The target is the helix-turn-helix type 11 domain-containing protein from Dialister.

Target sequence: MIEAVLKEHNAVGIENALTITELCILTGKTIREITKAVEDERKSGVLICSRMEGKGGYFMPANDVEIQSQLASFERRIKSQSITLRVFRRYMKERA

Starting minibinder sequence: QPQRDRNEAELEGRIIAIVQRHMAEPIIDFAILKQELADLMAEGRDLVEPDPYQDIAAIFDRVVRILEARQRRRAQ

This is the structural model for those sequences.
């Protein structure tokens, strides 16, 4: 769904990203439906990228640099969550 | 402020409904679509804070441009 919508509307490259609100208008779907579909399509192998600046939004990558940037963003989030996880695990292990 | 946030969401939902109704047609009449959106935005002018109102207006302008380009591509 989201891949097809992005391609149909030429949302290729970060400069052409569609915001979530624009996607809601173009698809008639709710914000929750849009974000769920992005997650599902990413898990199935579609390389949907997020714009992290301005009004945000989603786009299909125009080149490998944009894919690498999205990969780095995922890696930073996983690292941050791992640090938080260690705090909670340490607390519970010390109480055991 | 909760009433103004609700007004924002209602305005956005009404924009979605208008655009979706026009997109259901084989050919979009952009003069009519633009007029319906302009009338809706005028109705909402005093119900929404100025900054969110401008953001919504910019979004619908871009959506109209996107749909115009799509219809031109489909005609080729």
């Amino acid at each position: 769904m989201i891949e097809a919508v992005l391609k149909e509307h030429n949302a290729v490259g970060i400069e052409n990203a569609l915001t979530i609100t624009e996607l809601c208008i173009l698809t008639g779907k709710t914000i929750r439906e849009i974000t769920k579909a992005v997650e599902d399509e990413r898990k199935s192998g579609v390389l949907i990228c997020s714009r992290m600046e301005g009004k945000g939004g989603y786009f299909m990558p125009a080149n490998d640099v944009e894919i690498q940037s999205q990969l780095a963003s995922f890696e930073r989030r996983i690292k941050s969550q791992s640090i938080t996880l260690r705090v909670f695990r340490r607390y519970m292990k010390e109480r055991a | 402020q909760p009433q103004r946030d609700r007004n924002e969401a209602e305005l956005e939902g009404r924009i979605i409904a208008i655009v979706q109704r026009h997109m259901a047609e084989p050919i979009i009449d952009f003069a009519i679509l633009k007029q319906e959106l302009a009338d809706l935005m005028a109705e909402g002018r005093d119900l929404v804070e100025p900054d969110p109102y401008q953001d919504i207006a910019a979004i619908f302008d871009r959506v109209v441009r996107i749909l115009e380009a799509r219809q031109r591509r489909r005609a080729q």

Every structure and outcome here is predicted by computation, not measured.

Q: The binder's Glu12, in helix 1, only grazes the target's Thr21. Does phenylalanine in place of Glu12 make for a better or a worse predicted binder?

A: A better one, and the mutation is carried forward. Phe12 lies against the target's Thr21, Cys24 and Ile25, although the binder's Arg62 loses a hydrogen bond to the target's Asn16 backbone. This largely nonpolar patch probably suits a hydrophobic side chain better than a charged one.

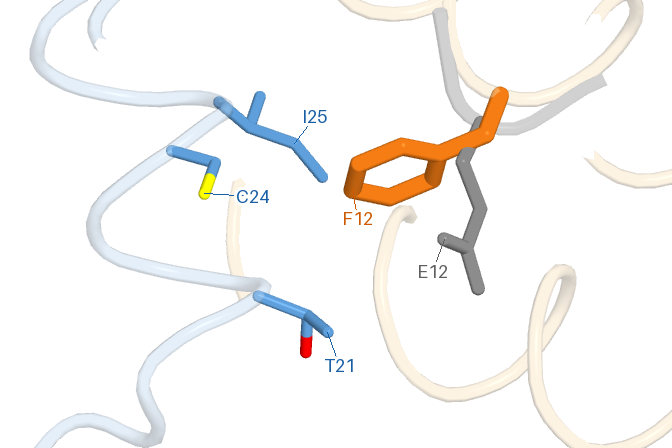
Phenylalanine (orange) in place of Glu12 (gray), with the target's Thr21, Cys24 and Ile25 in blue. Here and below, any dashes link polar atoms that lie close in one sampled model; only those that persist from model to model count as bonds in the text.

Q: The binder's Gln20, in helix 1, hydrogen-bonds to the target's backbone at Ile25 and Leu26 and rests against Gly28. Is tyrosine in place of Gln20 likely to reinforce the interaction?

A: No, it is predicted to undermine it severely. No reliable bound arrangement emerges, so there are no new contacts to read. Tyrosine presumably cannot reproduce the hydrogen bonds of the slimmer amide.

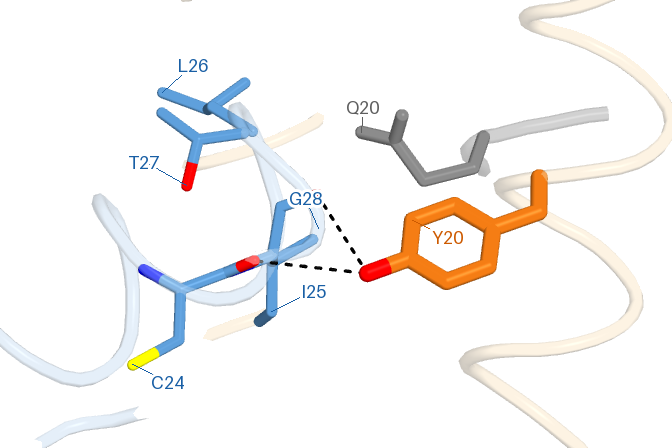
Tyrosine in place of Gln20, beside the target's Ile25, Leu26 and Gly28.

Q: The binder's Ile15, in helix 1, leans on the target's Ile25. What is the verdict on valine in place of Ile15?

A: Unfavorable: weaker predicted binding. Valine hardly reaches Ile25, and the salt bridge from the binder's Asp55 to the target's Lys55 disappears. Whether either loss causes the decline is unclear.

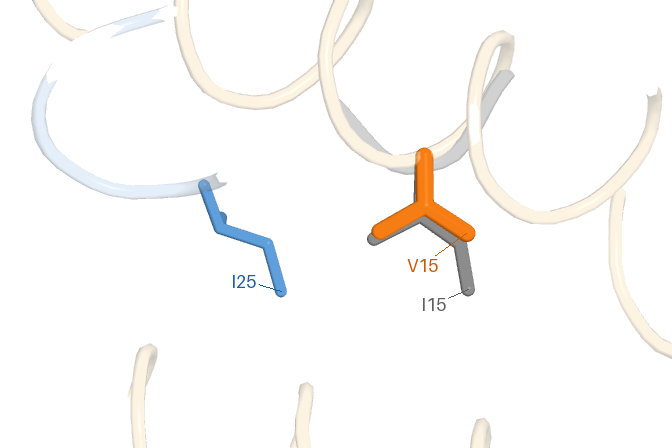
Valine in place of Ile15, with the target's Ile25.

Q: The binder's Arg73, in helix 3, hydrogen-bonds to the backbone of the target's Glu8. Does threonine in place of Arg73 hurt or help?

A: It hurts predicted binding badly, and the binder cannot be placed with confidence. Threonine is probably too short to reach that backbone.

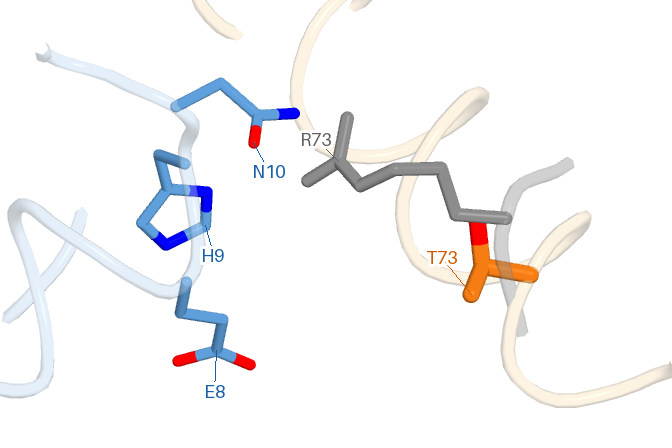
Threonine in place of Arg73, near the target's Glu8, His9 and Asn10.

Q: The binder's Phe60, in helix 3, has no consistent contact with the target. What does valine in place of Phe60 do to affinity?

A: It raises predicted affinity, and the mutation is kept. Val60 makes no lasting contact either, but the binder's Ile66 now meets the target's Leu26. The effect may be indirect, through the way the binder's helices settle together.

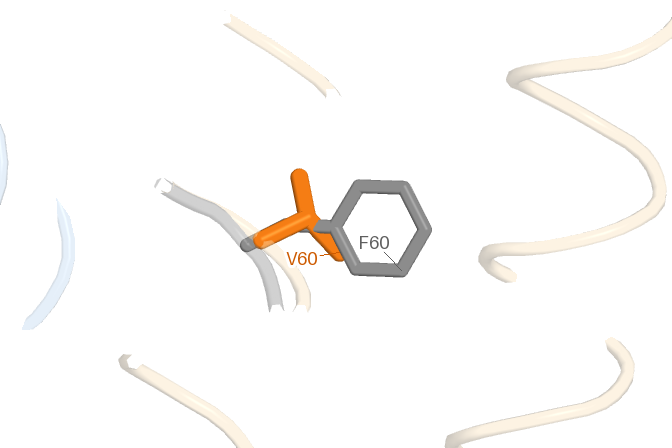
Valine in place of Phe60, with no target residue near enough to draw.

Q: The binder's Gln20 still bonds to the target's backbone at Ile25 and Leu26 and touches Gly28. With valine in place of Gln20, is binding tighter or looser than in the best design so far?

A: Far looser, by prediction. Valine only brushes the target's Ile25, Thr27 and Gly28, and the binder's Ile66 leaves Leu26. A hydrocarbon side chain cannot donate hydrogen bonds, which the backbone at the end of this target helix appears to need.

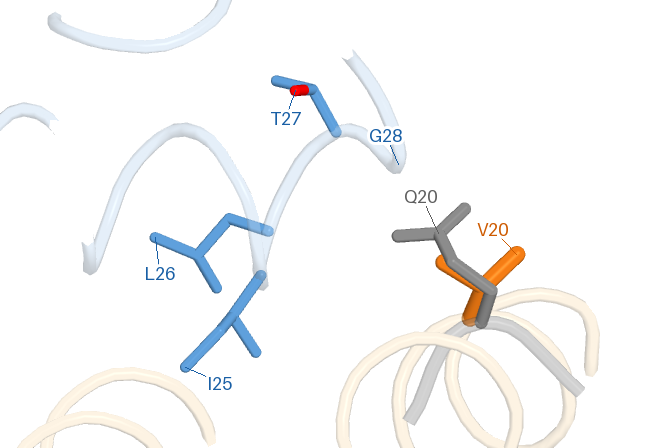
Valine in place of Gln20, with the target's Ile25 through Gly28.

Q: The binder's Arg73 now touches the target's Asn10 as well as bonding to the Glu8 backbone. Does valine in place of Arg73 give a better or a worse binder?

A: A much worse one in the prediction. Val73 has no stable hold on the target, and the binder's Ile66 loses the target's Leu26. Valine lacks both arginine's reach and its hydrogen-bond donors, which likely explains the drop.

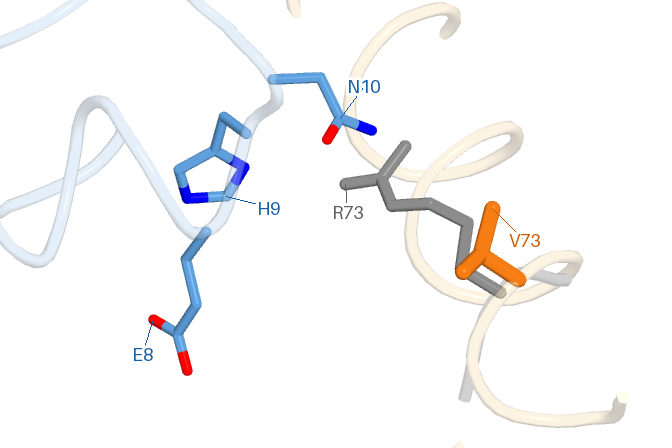
Valine in place of Arg73, with the target's Glu8, His9 and Asn10.

Q: The binder's Val19, in helix 1, sits against the target's Ile25. Is phenylalanine in place of Val19 likely to reinforce the interaction?

A: No, the modelled binding stays about as it is, and Val19 remains. The ring meets the same Ile25 and finds no new partner, so its extra bulk seems to be tolerated without being useful.

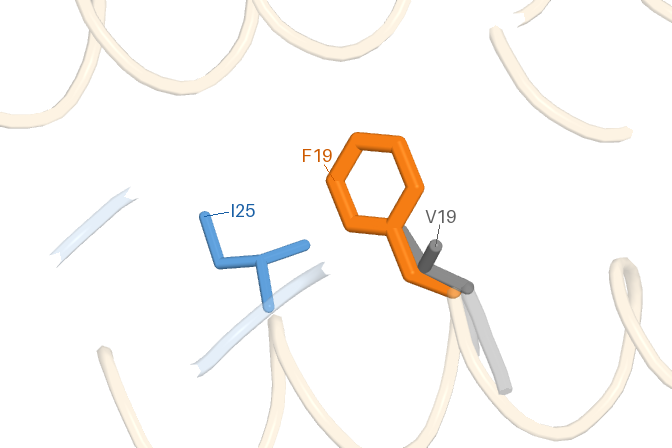
Phenylalanine in place of Val19, beside the target's Ile25.

Q: The binder's Arg73 reaches the target's Glu8 backbone and Asn10. What is the verdict on leucine in place of Arg73?

A: Strongly unfavorable: much weaker predicted binding. Leucine skims Asn10, the hydrogen bond is gone, and the binder's Ile66 parts from the target's Leu26. Together with threonine and valine, this suggests that the position needs a long side chain with a polar tip.

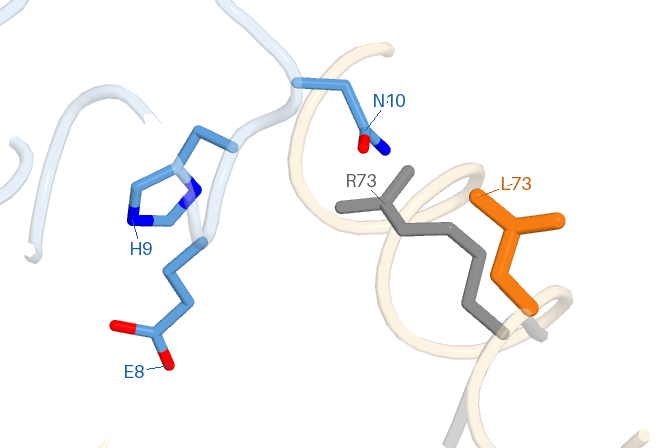
Leucine in place of Arg73, near the target's Glu8, His9 and Asn10.

Q: The binder's Gln1, in a loop, has no regular target partner, while its Ile66, in helix 3, contacts the target's His9 and Leu26. Do serine in place of Gln1 and leucine in place of Ile66 together hurt or help?

A: They help predicted binding, and both are carried forward. Ser1 gains no partner, and Leu66 keeps His9 but not Leu26. The contacts do not explain the gain, and neither mutation can be credited alone.

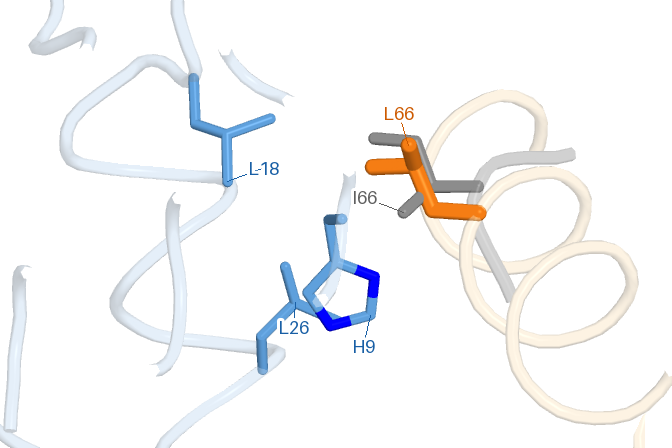
Leucine in place of Ile66, with the target's His9, Leu18 and Leu26.

Q: The binder's Arg74, in helix 3, forms a salt bridge with the target's Glu8. What does alanine in place of Arg74 do to affinity?

A: It leaves computed affinity about the same, and Arg74 stays. Alanine gives up the bridge and puts nothing in its place. Salt bridges open to water often contribute little, which may be the case here.

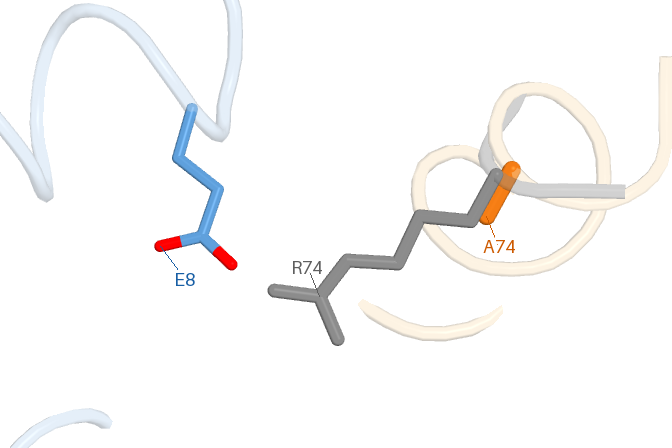
Alanine in place of Arg74, with the target's Glu8.

Q: The binder's Val63, in helix 3, nestles against the target's Glu22, Ile25 and Leu26. With methionine in place of Val63, is binding tighter or looser than in the best design so far?

A: Looser, as modelled. Methionine keeps the same partners, while the binder's Ile59 gains the target's Glu22 and its Arg62 regains the Asn16 backbone. However, the binder's Phe12 loses Cys24 and Ile25, and its Leu66 loses His9. The longer side chain may wedge the surfaces out of alignment.

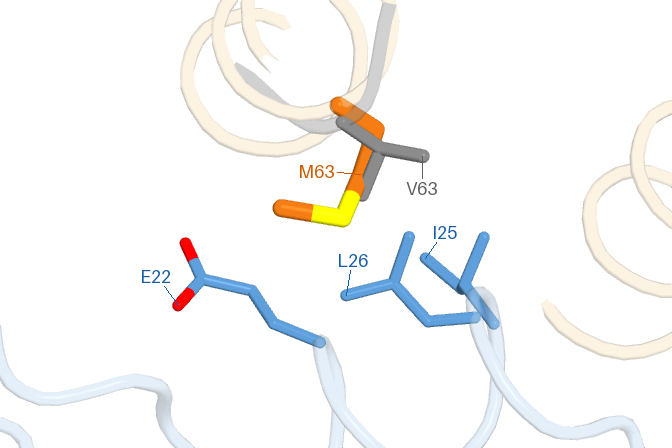
Methionine in place of Val63, beside the target's Glu22, Ile25 and Leu26.

Q: The binder's Ile16, in helix 1, rests on the target's Cys24 and Ile25. Does threonine in place of Ile16 make a better or a worse binder?

A: Neither; predicted binding is comparable, and Ile16 is retained. Threonine makes only glancing contact with the target's Cys24, Ile25 and Gly28, while the binder's Leu66 picks up Leu18. Close packing at position 16 appears dispensable, or the new contact may compensate.

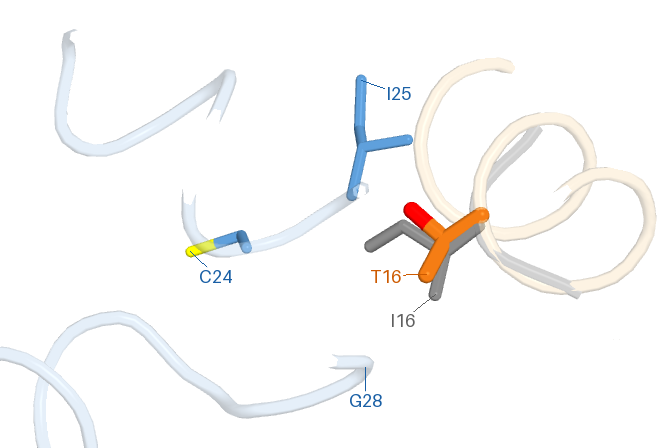
Threonine in place of Ile16, with the target's Cys24, Ile25 and Gly28.

Q: The binder's Leu66 lies against the target's His9. Is alanine in place of Leu66 likely to reinforce the interaction?

A: No, it is expected to undermine it. Alanine scarcely reaches His9, though the binder's Ile59 gains the target's Glu22. A lone methyl group probably covers too little of the histidine ring.

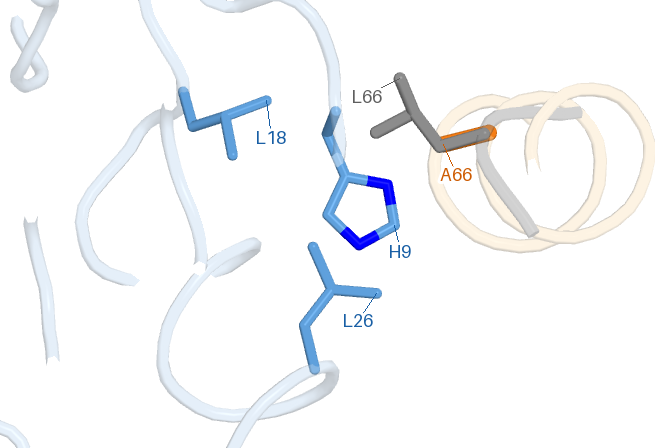
Alanine in place of Leu66, near the target's His9, Leu18 and Leu26.

Q: The binder's Phe12 covers the target's Thr21, Cys24 and Ile25. Its Arg62, in helix 3, hydrogen-bonds to the target's Ala17 backbone and lies against Glu22, forming a salt bridge. What is the verdict on leucine in place of Phe12 together with alanine in place of Arg62?

A: Indifferent: no real change in predicted binding, and neither is kept. Leu12 only grazes Thr21, Ala62 only grazes Glu22, and the binder's Leu66 gains the target's Leu18. The contacts do not explain why these losses cost so little, and this step cannot separate the two mutations.

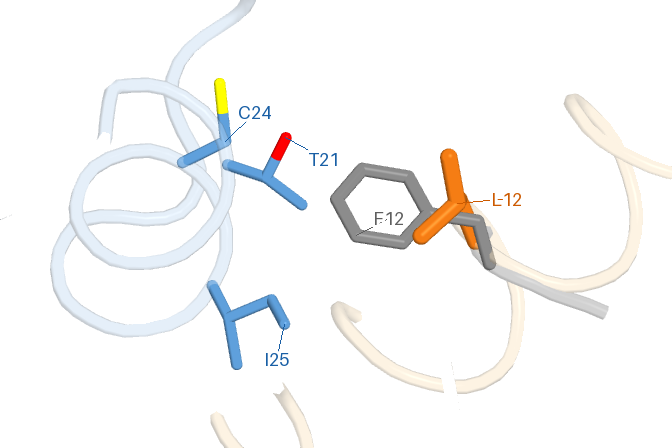
Leucine in place of Phe12, with the target's Thr21, Cys24 and Ile25.

Q: The binder's Ile15 still leans on the target's Ile25. Does alanine in place of Ile15 hurt or help?

A: Neither, by prediction, so Ile15 stays. Alanine makes no consistent contact. The binder's Phe12 and Ile16 lose the target's Cys24, its Val19 loses Ile25, and its Leu66 gains Leu18. Valine did harm here in an earlier design, so side-chain size alone cannot account for both results.

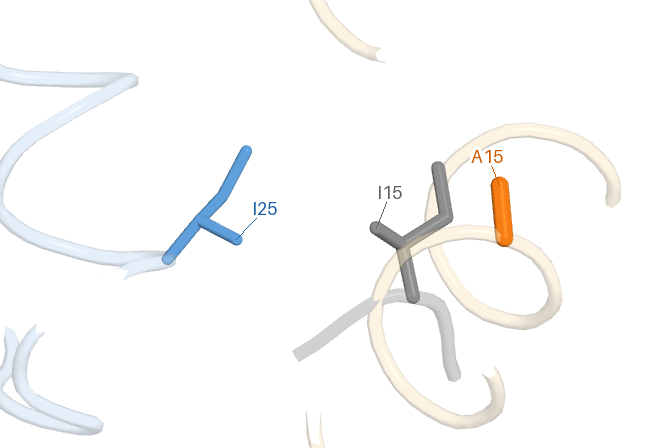
Alanine in place of Ile15, with the target's Ile25.

Q: The binder's Phe12 meets the target's Thr21, Cys24 and Ile25, and its Val63 meets Glu22, Ile25 and Leu26. With leucine in place of Phe12 and tryptophan in place of Val63, is binding tighter or looser than in the best design so far?

A: Much looser in the prediction, which yields no trustworthy complex. Crowding by tryptophan would agree with the methionine result at position 63, but this step isolates neither mutation.

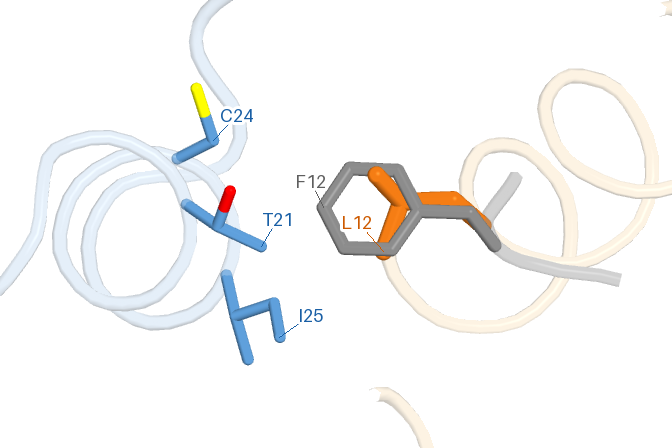
Leucine in place of Phe12, beside the target's Thr21, Cys24 and Ile25.

Q: In binder helix 3, Leu66 contacts the target's His9 and Leu67 contacts the target's Leu26. Do glutamate in place of Leu66 and valine in place of Leu67 give a better or a worse binder?

A: A far worse one, as computed. Glu66 still touches His9, but Val67 hardly reaches Leu26. The binder's Met23 also loses Leu26, while its Arg62 regains the Asn16 backbone. Uncovering Leu26 and bringing a charge into the interface could both contribute.

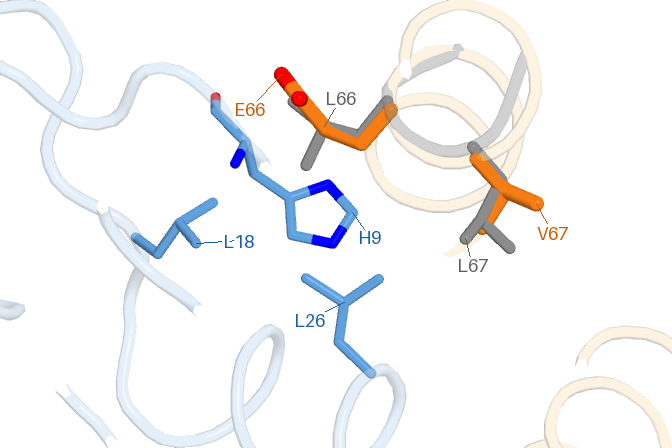
Glutamate in place of Leu66 and valine in place of Leu67, with the target's His9, Leu18 and Leu26.

Q: The binder's Ile59, in helix 3, sits against the target's Thr21. Is alanine in place of Ile59 likely to reinforce the interaction?

A: Yes, it is predicted to, and the mutation is kept. Alanine still contacts Thr21. The binder's Arg62 regains its hydrogen bond to the target's Asn16 backbone, and its Met23 loses Leu26. Both shifts also occurred in the previous step, so they do not explain the gain by themselves. A smaller side chain may let helix 3 seat more comfortably.

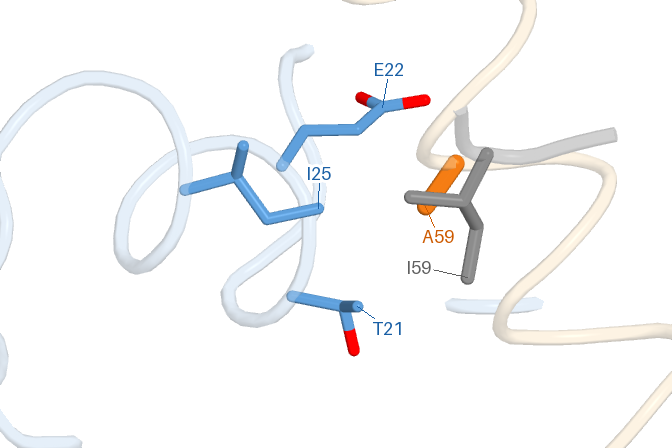
Alanine in place of Ile59, near the target's Thr21, Glu22 and Ile25.

That step gives the best design overall, predicted to bind far better than the start and with a confidently modelled interface. It carries serine in place of Gln1, phenylalanine in place of Glu12, alanine in place of Ile59, valine in place of Phe60 and leucine in place of Ile66.

Final sequence: SPQRDRNEAELFGRIIAIVQRHMAEPIIDFAILKQELADLMAEGRDLVEPDPYQDIAAAVDRVVRLLEARQRRRAQ

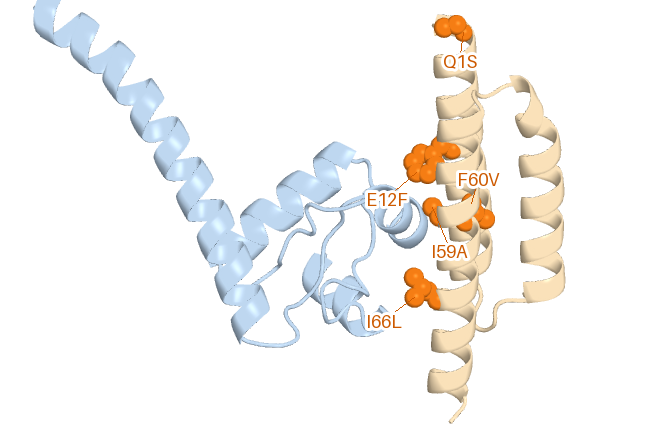
The final complex, with the target in pale blue, the binder in pale orange and the side chains that differ from the start as orange spheres.

The predictions favor a binder that hydrogen-bonds to the target's backbone through Gln20, at Ile25 and Leu26, and through Arg73, at Glu8. Every replacement tried at these two binder positions is very costly. They also favor nonpolar cover for the target's Thr21, Cys24, Ile25, Leu26 and His9: on the binder, phenylalanine at 12, compact valine at 63, and leucines at 66 and 67, though position 67 is never varied alone. Smaller side chains are preferred at 59 and 60.

Binder positions 16, 19 and 74 tolerate the mutations tried, position 15 gives mixed results, and the worth of Arg62 is unresolved. The predictions argue against removing the hydrogen-bond donors at 20 or 73, adding bulk at 63, and stripping hydrophobic surface from the pair at 66 and 67.